# Ribosome-Binding Factor A and a Helical Minibinder, Swap by Swap

The target is bacterial ribosome-binding factor A.

Target sequence: MSRRSNNGSARQYPRTARLNELLREIIAEEIDHLDDDRLQLLTVTSVVVDGDLRHAQVFYDSLQGEEGDAEILEALGEMRWKLQGAIARQARMKHTPGLSFAPDHGVRSGARIESLLAELPEPGPEPTES
Starting binder sequence: SIYEELIRFAEEIVEEYVRRFPGLSDKELLREIRKALKRRFPDSRLFNPMFILIIFVFRRYRKRNR

Predicted structure:
Amino acid sequence: MSRRSNNGSARQYPRTARLNELLREIIAEEIDHLDDDRLQLLTVTSVVVDGDLRHAQVFYDSLQGEEGDAEILEALGEMRWKLQGAIARQARMKHTPGLSFAPDHGVRSGARIESLLAELPEPGPEPTES
Amino acid sequence: SIYEELIRFAEEIVEEYVRRFPGLSDKELLREIRKALKRRFPDSRLFNPMFILIIFVFRRYRKRNR
Repeated sequence: MSRRSNNGSARQYPRTARLNELLREIIAEEIDHLDDDRLQLLTVTSVVVDGDLRHAQVFYDSLQGEEGDAEILEALGEMRWKLQGAIARQARMKHTPGLSFAPDHGVRSGARIESLLAELPEPGPEPTES
Repeated sequence: SIYEELIRFAEEIVEEYVRRFPGLSDKELLREIRKALKRRFPDSRLFNPMFILIIFVFRRYRKRNR
């Protein structure tokens, strides 16, 4: 059981990029479930986990932009424990990472939009006819 | 370029929803757009960047049309 894998009761960590996306999905979904008015329509744009897997930075964007950041950061701080609980239940990591939150200034300014779109699975992911 | 096409696509969605649902607040409009995008793009690899683009475009649209 445990011998067959070094983490028999825990999942093997994916490559860092896959772990980043898994954590992003878990965090985004939990925020939706908590349904906090301050976080309505918040989008988690990316998560970057540290190499030692002890910390993860969570980047977000919002309809309000910079004007909403103080309120959003306060709300995320208040629910940090709940977000970590969701990670612990779903990611099966040896250690649940600590979380920090920051606005995604690259997405907000548009600077990262081109690179974000370039990573889509196909050249025309949304044809107009859909 | 493909980026310009995707940006224009997002702009058209925002313009359409604003025109069709003039009584909805910005939050209500964006919520409806999110629902439509999830139905059209159930794959999160497509949904996530498209919704990020929608928010970016929505803010620019509102700046232009105050």

Every structure and every binding effect described here is computed; none has been measured.

## 1. Positions 30, 34 and 44

Now, when it comes to p.Leu30Met, p.Arg34Asn and p.Ser44His together, predicted binding to the target stays about where it was. The running best remains the starting design.

Leu30 and Arg34 sit on the binder's helix 2, and Ser44 on helix 3. In the starting design, Leu30 packs against target Leu41 and Leu63, Arg34 forms a salt bridge with target Asp32, and Ser44 hydrogen-bonds to target Glu25. In the mutant, Met30 keeps only Leu63, while Asn34 gives up the salt bridge and rests on Leu41 instead. His44 makes only slight contact with target Arg24 and Glu25. Asparagine has no charge to offer Asp32, so a loss might be expected; the contacts don't show what makes up for it.

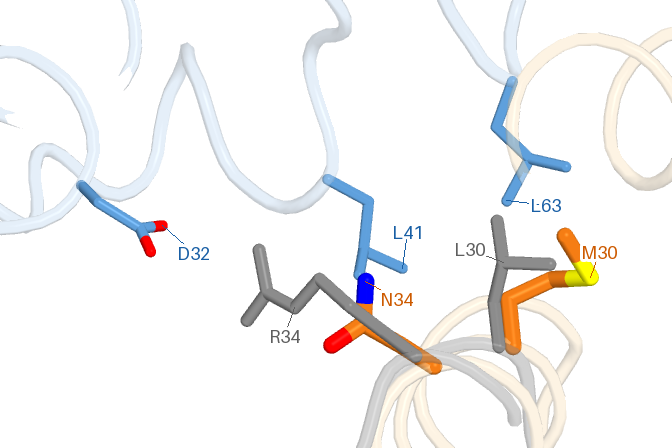
Close-up of p.Leu30Met and p.Arg34Asn with target residues Asp32, Leu41 and Leu63; the old side chains are gray, the new ones orange and the target's residues blue. The close-ups each come from a single predicted structure, whose polar contacts are dashed; the description keeps to bonds found in a majority of the models.

## 2. Positions 38 and 45

Affinity of the binder for the target following p.Lys38Pro and p.Arg45Trp, with the running best as reference, is predicted to decrease. Neither swap is carried forward.

Lys38, on helix 2, lies close to target Asp32 but touches it only lightly. Arg45, on helix 3, packs against target Pro121. The model can't place the mutant with confidence, so there are no new contacts to read. Both swaps remove a positive charge, and Lys38 has an acidic neighbor in Asp32, which may be part of the cost. The two changes come together, so neither can be blamed alone.

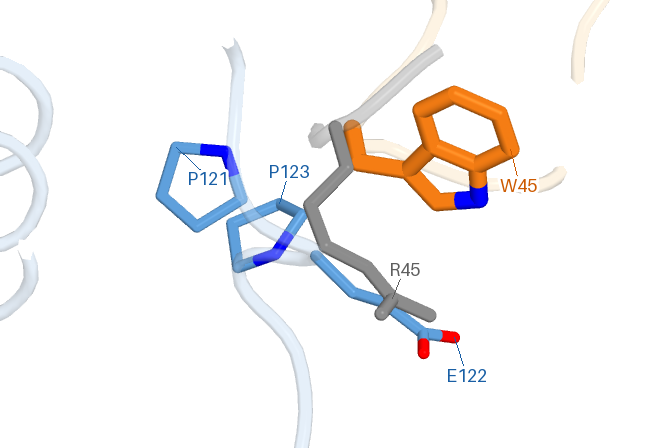
Close-up of p.Arg45Trp with target residues Pro121, Glu122 and Pro123.

## 3. Positions 34, 41 and 56

Per the model, the combination of p.Arg34Thr, p.Phe41Tyr and p.Phe56Leu probably impairs recognition of the target, and by a large margin. The running best is unchanged.

Arg34 again gives up its salt bridge with target Asp32. Phe41, in the loop between helices 2 and 3, has only a light contact with target Glu126. Phe56, on helix 3, packs against target Gly110 and Ile113. No reliable placement emerges for the mutant. Leucine is smaller than phenylalanine and has no aromatic ring, so it may fill the space beside Ile113 less well. That is only a candidate explanation, since three swaps arrive at once. Losing Arg34 looks like a weaker one, because the first mutant also lacks it and holds level.

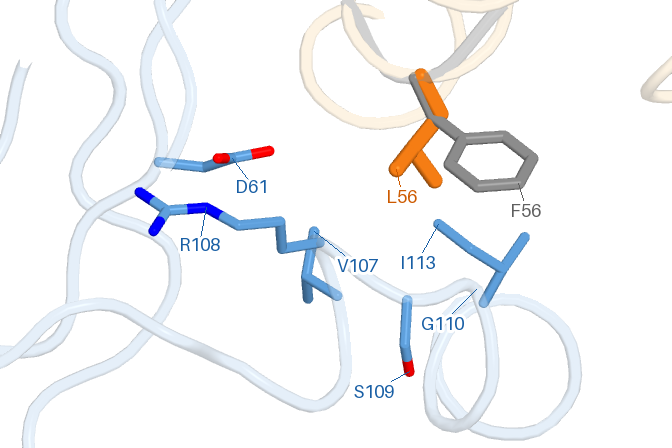
Close-up of p.Phe56Leu, laid onto the earlier design's pose, with target residues Asp61, Val107, Arg108, Ser109, Gly110 and Ile113.

## 4. Positions 48 and 59

Now, when it comes to p.Asn48Ala with p.Arg59Ile, predicted binding to the target gets much worse. Both swaps are dropped.

Both positions are on helix 3. Asn48 hydrogen-bonds to target Arg24 and packs against it. Arg59 does more: it forms a salt bridge with target Asp61, hydrogen-bonds to the backbone of target Ser62 and packs on target Leu63. The mutant has no dependable pose. Alanine and isoleucine have nonpolar side chains that can't replace these polar contacts, which probably contributes to the fall. How the damage divides between the two positions is unknown.

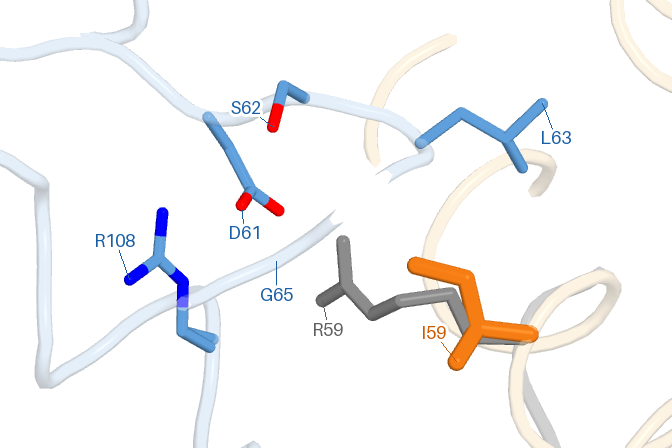
Close-up of p.Arg59Ile, laid onto the earlier design's pose, with target residues Asp61, Ser62, Leu63, Gly65 and Arg108.

## 5. Positions 49, 52 and 59

Affinity of the binder for the target following p.Pro49Lys, p.Ile52His and p.Arg59Tyr, with the running best as reference, is predicted to decrease sharply. The starting design still stands.

Pro49 and Ile52 face a greasy part of the target from helix 3. Pro49 packs on target Leu116 and Leu120, and Ile52 on target Thr45, Val107 and Leu116. Arg59 has the same salt bridge and hydrogen bond as before. The model finds no trustworthy pose for the mutant. A charged lysine and a polar histidine are poor company for leucine and valine, which may explain much of the loss, though the swap at Arg59 could also contribute.

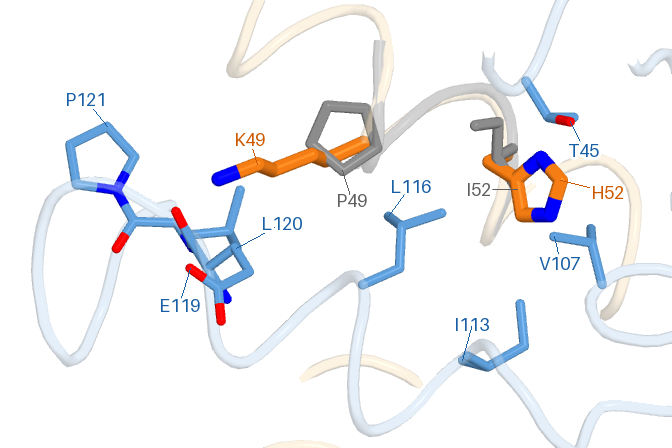
Close-up of p.Pro49Lys and p.Ile52His, laid onto the earlier design's pose, with target residues Thr45, Val107, Ile113, Leu116, Glu119, Leu120 and Pro121.

## 6. Positions 55 and 56

Per the model, p.Ile55Phe together with p.Phe56Asn probably impairs recognition of the target severely. Neither swap is kept.

These neighbors on helix 3 touch different parts of the target: Ile55 packs on Thr43, and Phe56 on Gly110 and Ile113. The mutant's placement is too uncertain to interpret. Asparagine is small and polar where phenylalanine is large and greasy, so it is a doubtful partner for Ile113. The bulkier side chain at position 55 may matter too, and this mutant can't separate the two effects.

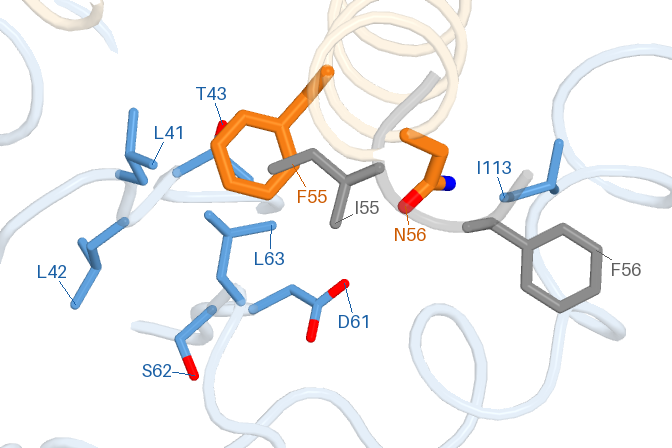
Close-up of p.Ile55Phe and p.Phe56Asn with target residues Leu41, Leu42, Thr43, Asp61, Ser62, Leu63 and Ile113.

## 7. Positions 2, 41 and 59

Now, when it comes to p.Ile2Asn, p.Phe41Leu and p.Arg59Glu, predicted binding to the target gets far worse. The running best does not move.

Ile2, near the start of helix 1, lightly touches target Gly124, and Phe41 in the loop lightly touches target Glu126. Arg59 has the most to lose, with its salt bridge to target Asp61, its hydrogen bond to the backbone of Ser62 and its packing on Leu63. Again no pose is reliable. Glutamate turns a positive charge into a negative one opposite Asp61, and like charges repel, which is a likely part of the problem. The other two swaps remain possible contributors.

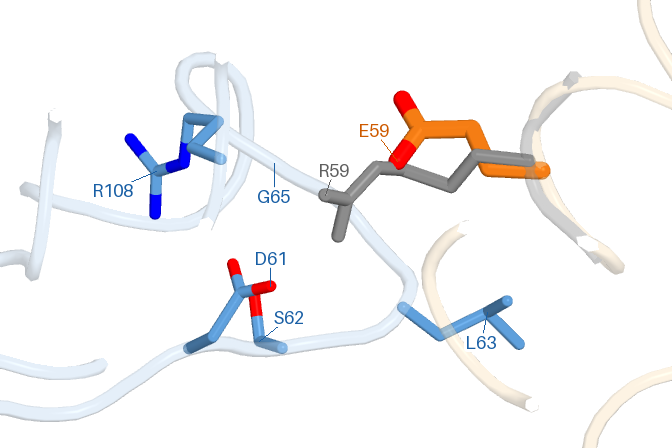
Close-up of p.Arg59Glu, laid onto the earlier design's pose, with target residues Asp61, Ser62, Leu63, Gly65 and Arg108.

## 8. Positions 51 and 55

Affinity of the binder for the target following p.Phe51Glu and p.Ile55Ala, with the running best as reference, is predicted to decrease. Both swaps are set aside.

On helix 3, Phe51 has light contact with target Leu41 and Thr43, and Ile55 packs on the same Thr43. The model gives no firm placement for the mutant. Glutamate brings a charge next to Leu41, and alanine offers less bulk than isoleucine. Either change could weaken this nonpolar contact, and the pair doesn't reveal which matters more.

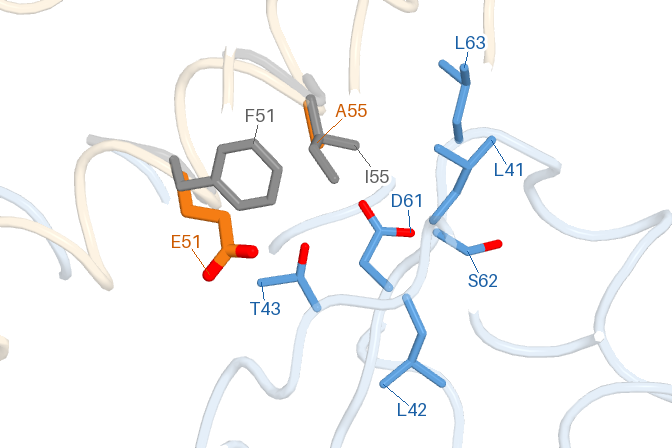
Close-up of p.Ile55Ala and p.Phe51Glu with target residues Leu41, Leu42, Thr43, Asp61, Ser62 and Leu63.

## 9. Position 41

Per the model, p.Phe41Arg probably impairs recognition of the target, and the predicted loss is large. The running best keeps its phenylalanine.

This swap stands alone, so the result belongs to position 41. Phe41, in the loop before helix 3, makes only a light contact with target Glu126. On charge alone, an arginine near a glutamate might look attractive, yet the prediction goes the other way and the pose is lost. The contacts don't explain why. The lesson is that a residue with little visible contact can still matter a great deal to the prediction.

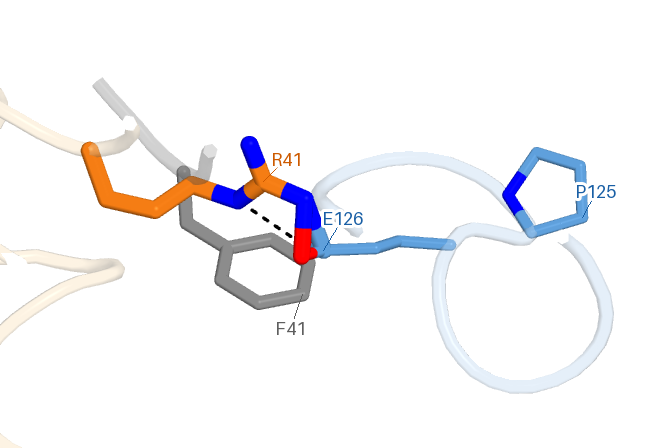
Close-up of p.Phe41Arg with target residues Pro125 and Glu126.

## 10. Position 2

Now, when it comes to p.Ile2Leu, predicted binding to the target gets better. The swap is carried forward, and this mutant becomes the running best.

Here too a single swap owns the result. Ile2 on helix 1 has only a light contact with target Gly124, and Leu2 has no lasting contact at all. The changes appear elsewhere: binder Tyr3 gains packing on target Ile113 and loses Ala118, while binder Pro49 loses Leu116 and keeps Leu120. Leucine and isoleucine are equal in size and both nonpolar, so the swap is mild. The contacts don't clearly account for the gain.

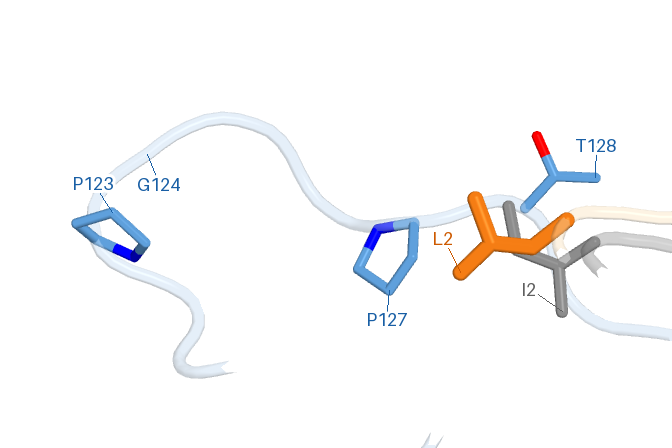
Close-up of p.Ile2Leu with target residues Pro123, Gly124, Pro127 and Thr128.

## 11. Positions 45 and 49

Affinity of the binder for the target following p.Arg45Gln and p.Pro49Ile, with the running best as reference, is predicted to increase. Both swaps join Leu2 in the new running best.

On helix 3, Arg45 packs on target Pro121, while Gln45 packs on target Glu21 and Leu120. Pro49 reaches only Leu120, while Ile49 packs on both Leu116 and Leu120. Nearby, Ser44 gains a hydrogen bond to target Arg24 and packing on Glu25, and Asn48 gains a hydrogen bond to the backbone of Val44. In exchange, Leu46 loses Pro121 and Leu53 loses Leu117. A greasy isoleucine suits two leucines, which plausibly helps, but the gain belongs to the pair.

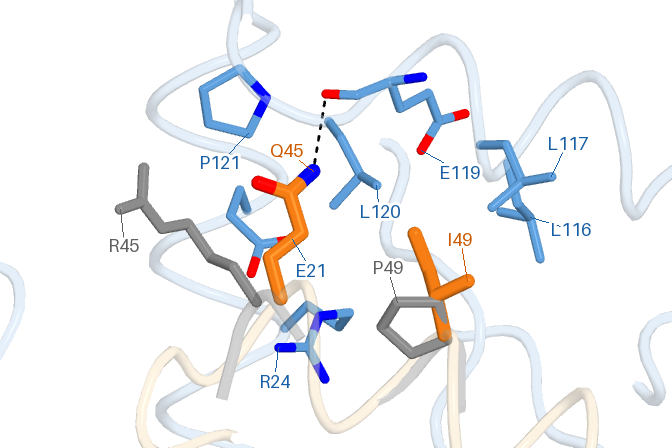
Close-up of p.Arg45Gln and p.Pro49Ile with target residues Glu21, Arg24, Leu116, Leu117, Glu119, Leu120 and Pro121.

## 12. Positions 27, 31 and 45

Per the model, the trio p.Lys27Ile, p.Arg31Lys and p.Gln45Arg probably enhances recognition of the target. All three are carried forward into a new running best.

On helix 2, Ile27 packs on target Leu41 just as Lys27 does. Arg31 only grazes Leu41, whereas Lys31 hydrogen-bonds to target Gln40. On helix 3, the swap at position 45 restores the starting arginine, but in a new setting: it packs on target Glu21 and hydrogen-bonds to the backbone of Glu119. Two contacts disappear, Leu53 with Ile113 and Arg59 with the backbone of Arg108. Arginine's positive charge suits a place beside Glu21, which may help, though the three swaps can't be ranked.

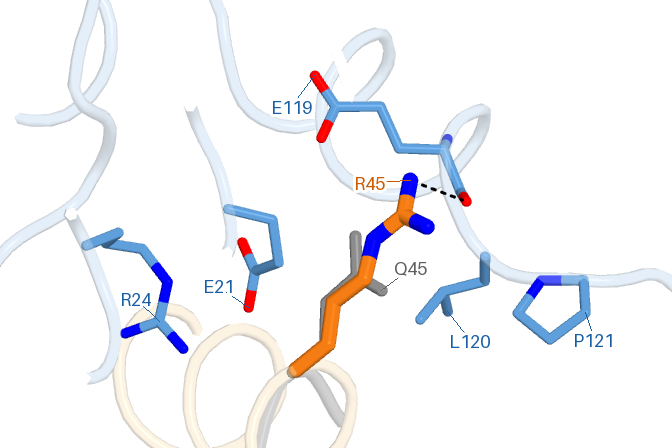
Close-up of p.Gln45Arg with target residues Glu21, Arg24, Glu119, Leu120 and Pro121.

## 13. Positions 31, 44 and 59

Now, when it comes to p.Lys31Phe, p.Ser44Lys and p.Arg59Leu, predicted binding to the target stays roughly where it was. The running best is retained.

In the running best, Lys31 hydrogen-bonds to target Gln40. Ser44 hydrogen-bonds to Arg24 and packs on Glu25, and Arg59 hydrogen-bonds to the backbone of Leu63 while packing on it. In the mutant, none of the three new side chains has a steady contact with the target, because the binder is modelled in a different pose. The level result therefore doesn't show that the original residues are idle in the original pose. The contacts don't explain how the new arrangement keeps pace.

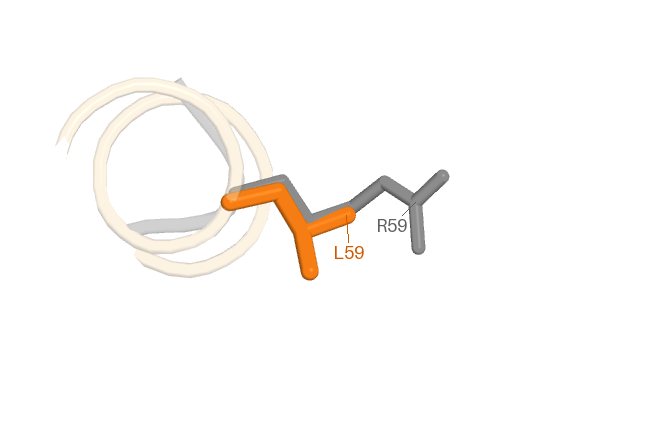
Close-up of p.Arg59Leu, with the old binder laid onto the new pose; no target residue is close enough to be drawn.

## 14. Positions 5 and 58

Affinity of the binder for the target following p.Glu5Arg and p.Phe58Leu, with the running best as reference, is predicted to decrease greatly. Neither swap is adopted.

Glu5 on helix 1 has no steady target contact, and neither does Arg5. On helix 3, Phe58 packs on target Leu63, and Leu58 still does. Around them, binder Asp26 gains Leu63, Lys31 gains Leu41 and Arg45 gains Leu120, while Leu46 loses Leu120 and Phe51 loses Thr43. Leucine is smaller and lacks the aromatic ring, so its packing may be poorer, but the contacts don't account for so large a fall.

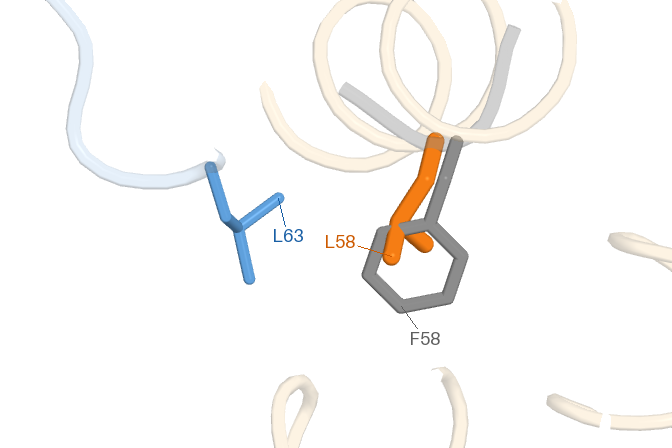
Close-up of p.Phe58Leu with target residue Leu63.

## 15. Positions 19 and 51

Per the model, p.Arg19Gln with p.Phe51Met probably impairs recognition of the target. The running best holds.

Position 19, on helix 1, has no steady target contact before or after. Position 51, on helix 3, changes visibly: Phe51 packs on target Leu41 and Thr43, while Met51 only skims them. Ile52 and Leu53 both gain packing on Ile113, yet the prediction still falls. Methionine lacks the broad aromatic face of phenylalanine, which may explain the weaker contact. The swap at position 19 can't be excluded as a contributor.

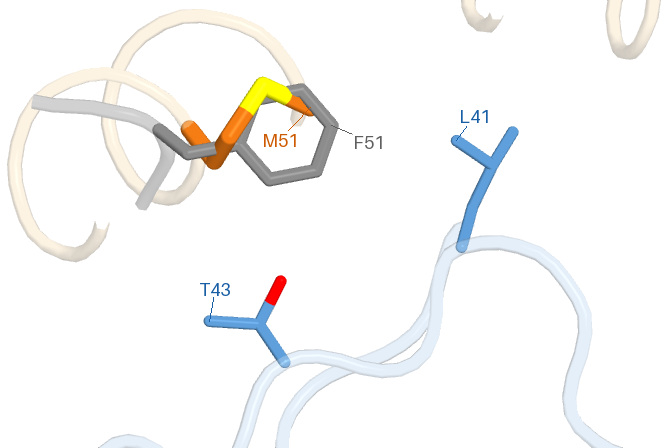
Close-up of p.Phe51Met with target residues Leu41 and Thr43.

## 16. Positions 6, 31 and 48

Now, when it comes to p.Leu6Glu, p.Lys31Arg and p.Asn48His, predicted binding to the target gets worse. The running best stays as it is.

On helix 1, Glu6 still packs on target Leu117, as Leu6 does. On helix 2, Arg31 keeps the hydrogen bond to Gln40. On helix 3, His48 keeps its hydrogen bond to Arg24, adds packing on Thr45, and shifts its other hydrogen bond from the backbone of Val44 to that of Thr45. Tyr3 trades Ile113 for Ala118, Ile52 gains Val107, and Ser44 loses both Arg24 and Glu25. A charged glutamate against Leu117 is a plausible weakness, but the swaps aren't separated.

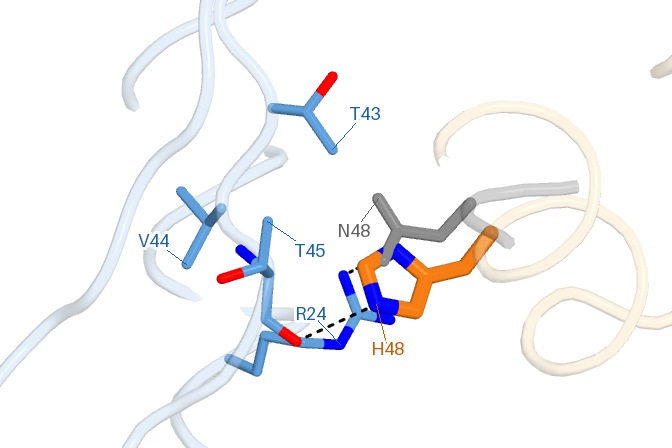
Close-up of p.Asn48His with target residues Arg24, Thr43, Val44 and Thr45.

## The best design overall

The best design is the mutant from section 12, predicted to bind far better than the start. It differs from the starting design by p.Ile2Leu, p.Lys27Ile, p.Arg31Lys and p.Pro49Ile; position 45 is arginine again.

Final binder sequence: SLYEELIRFAEEIVEEYVRRFPGLSDIELLKEIRKALKRRFPDSRLFNIMFILIIFVFRRYRKRNR

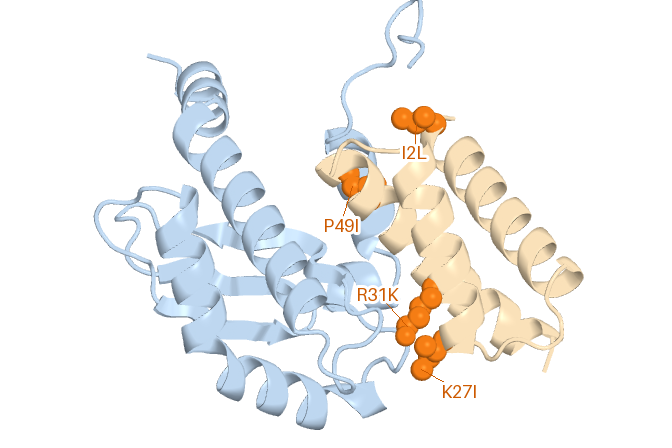
The whole final complex, with the target in pale blue, the binder in pale orange and the side chains that differ from the start as orange spheres.

## What this target wants from a binder

The predictions favor a greasy face on helix 3, supported by helix 1. Ile49, Ile52 and Phe56, with Tyr3 and Leu6, cover target Ile113, Leu116 and Leu117. Nonpolar side chains fit here. Mutants with lysine at 49, histidine at 52, asparagine at 56 or glutamate at 6 all fall, though always alongside other swaps.

A second nonpolar patch, around target Leu41, Thr43 and Leu63, is met by Ile27, Leu30, Phe51 and Phe58. Keeping the aromatic rings at 51 and 58 looks prudent, since every mutant that replaces one is predicted to weaken. Position 30 may be more forgiving, as methionine appears in a mutant that holds level.

Around these patches, polar partners suit the target's charged and polar groups: Arg34 and Lys38 for Asp32, Lys31 for Gln40, Ser44 and Asn48 for Arg24, and Arg45 for Glu21. Not all are equally strict. Mutants with changes at 34 or 44 can hold level. At Arg59, isoleucine, tyrosine and glutamate all appear in mutants that fall badly, while leucine appears in one that holds level only in a different pose.

Two lessons come from single swaps. Phe41 is best left alone despite its slight contact, at least where arginine is the alternative, and leucine is preferred to isoleucine at position 2. Above all, the predictions advise against putting charge into the greasy patches, reversing the charge at Arg59, or judging a residue by its visible contacts alone.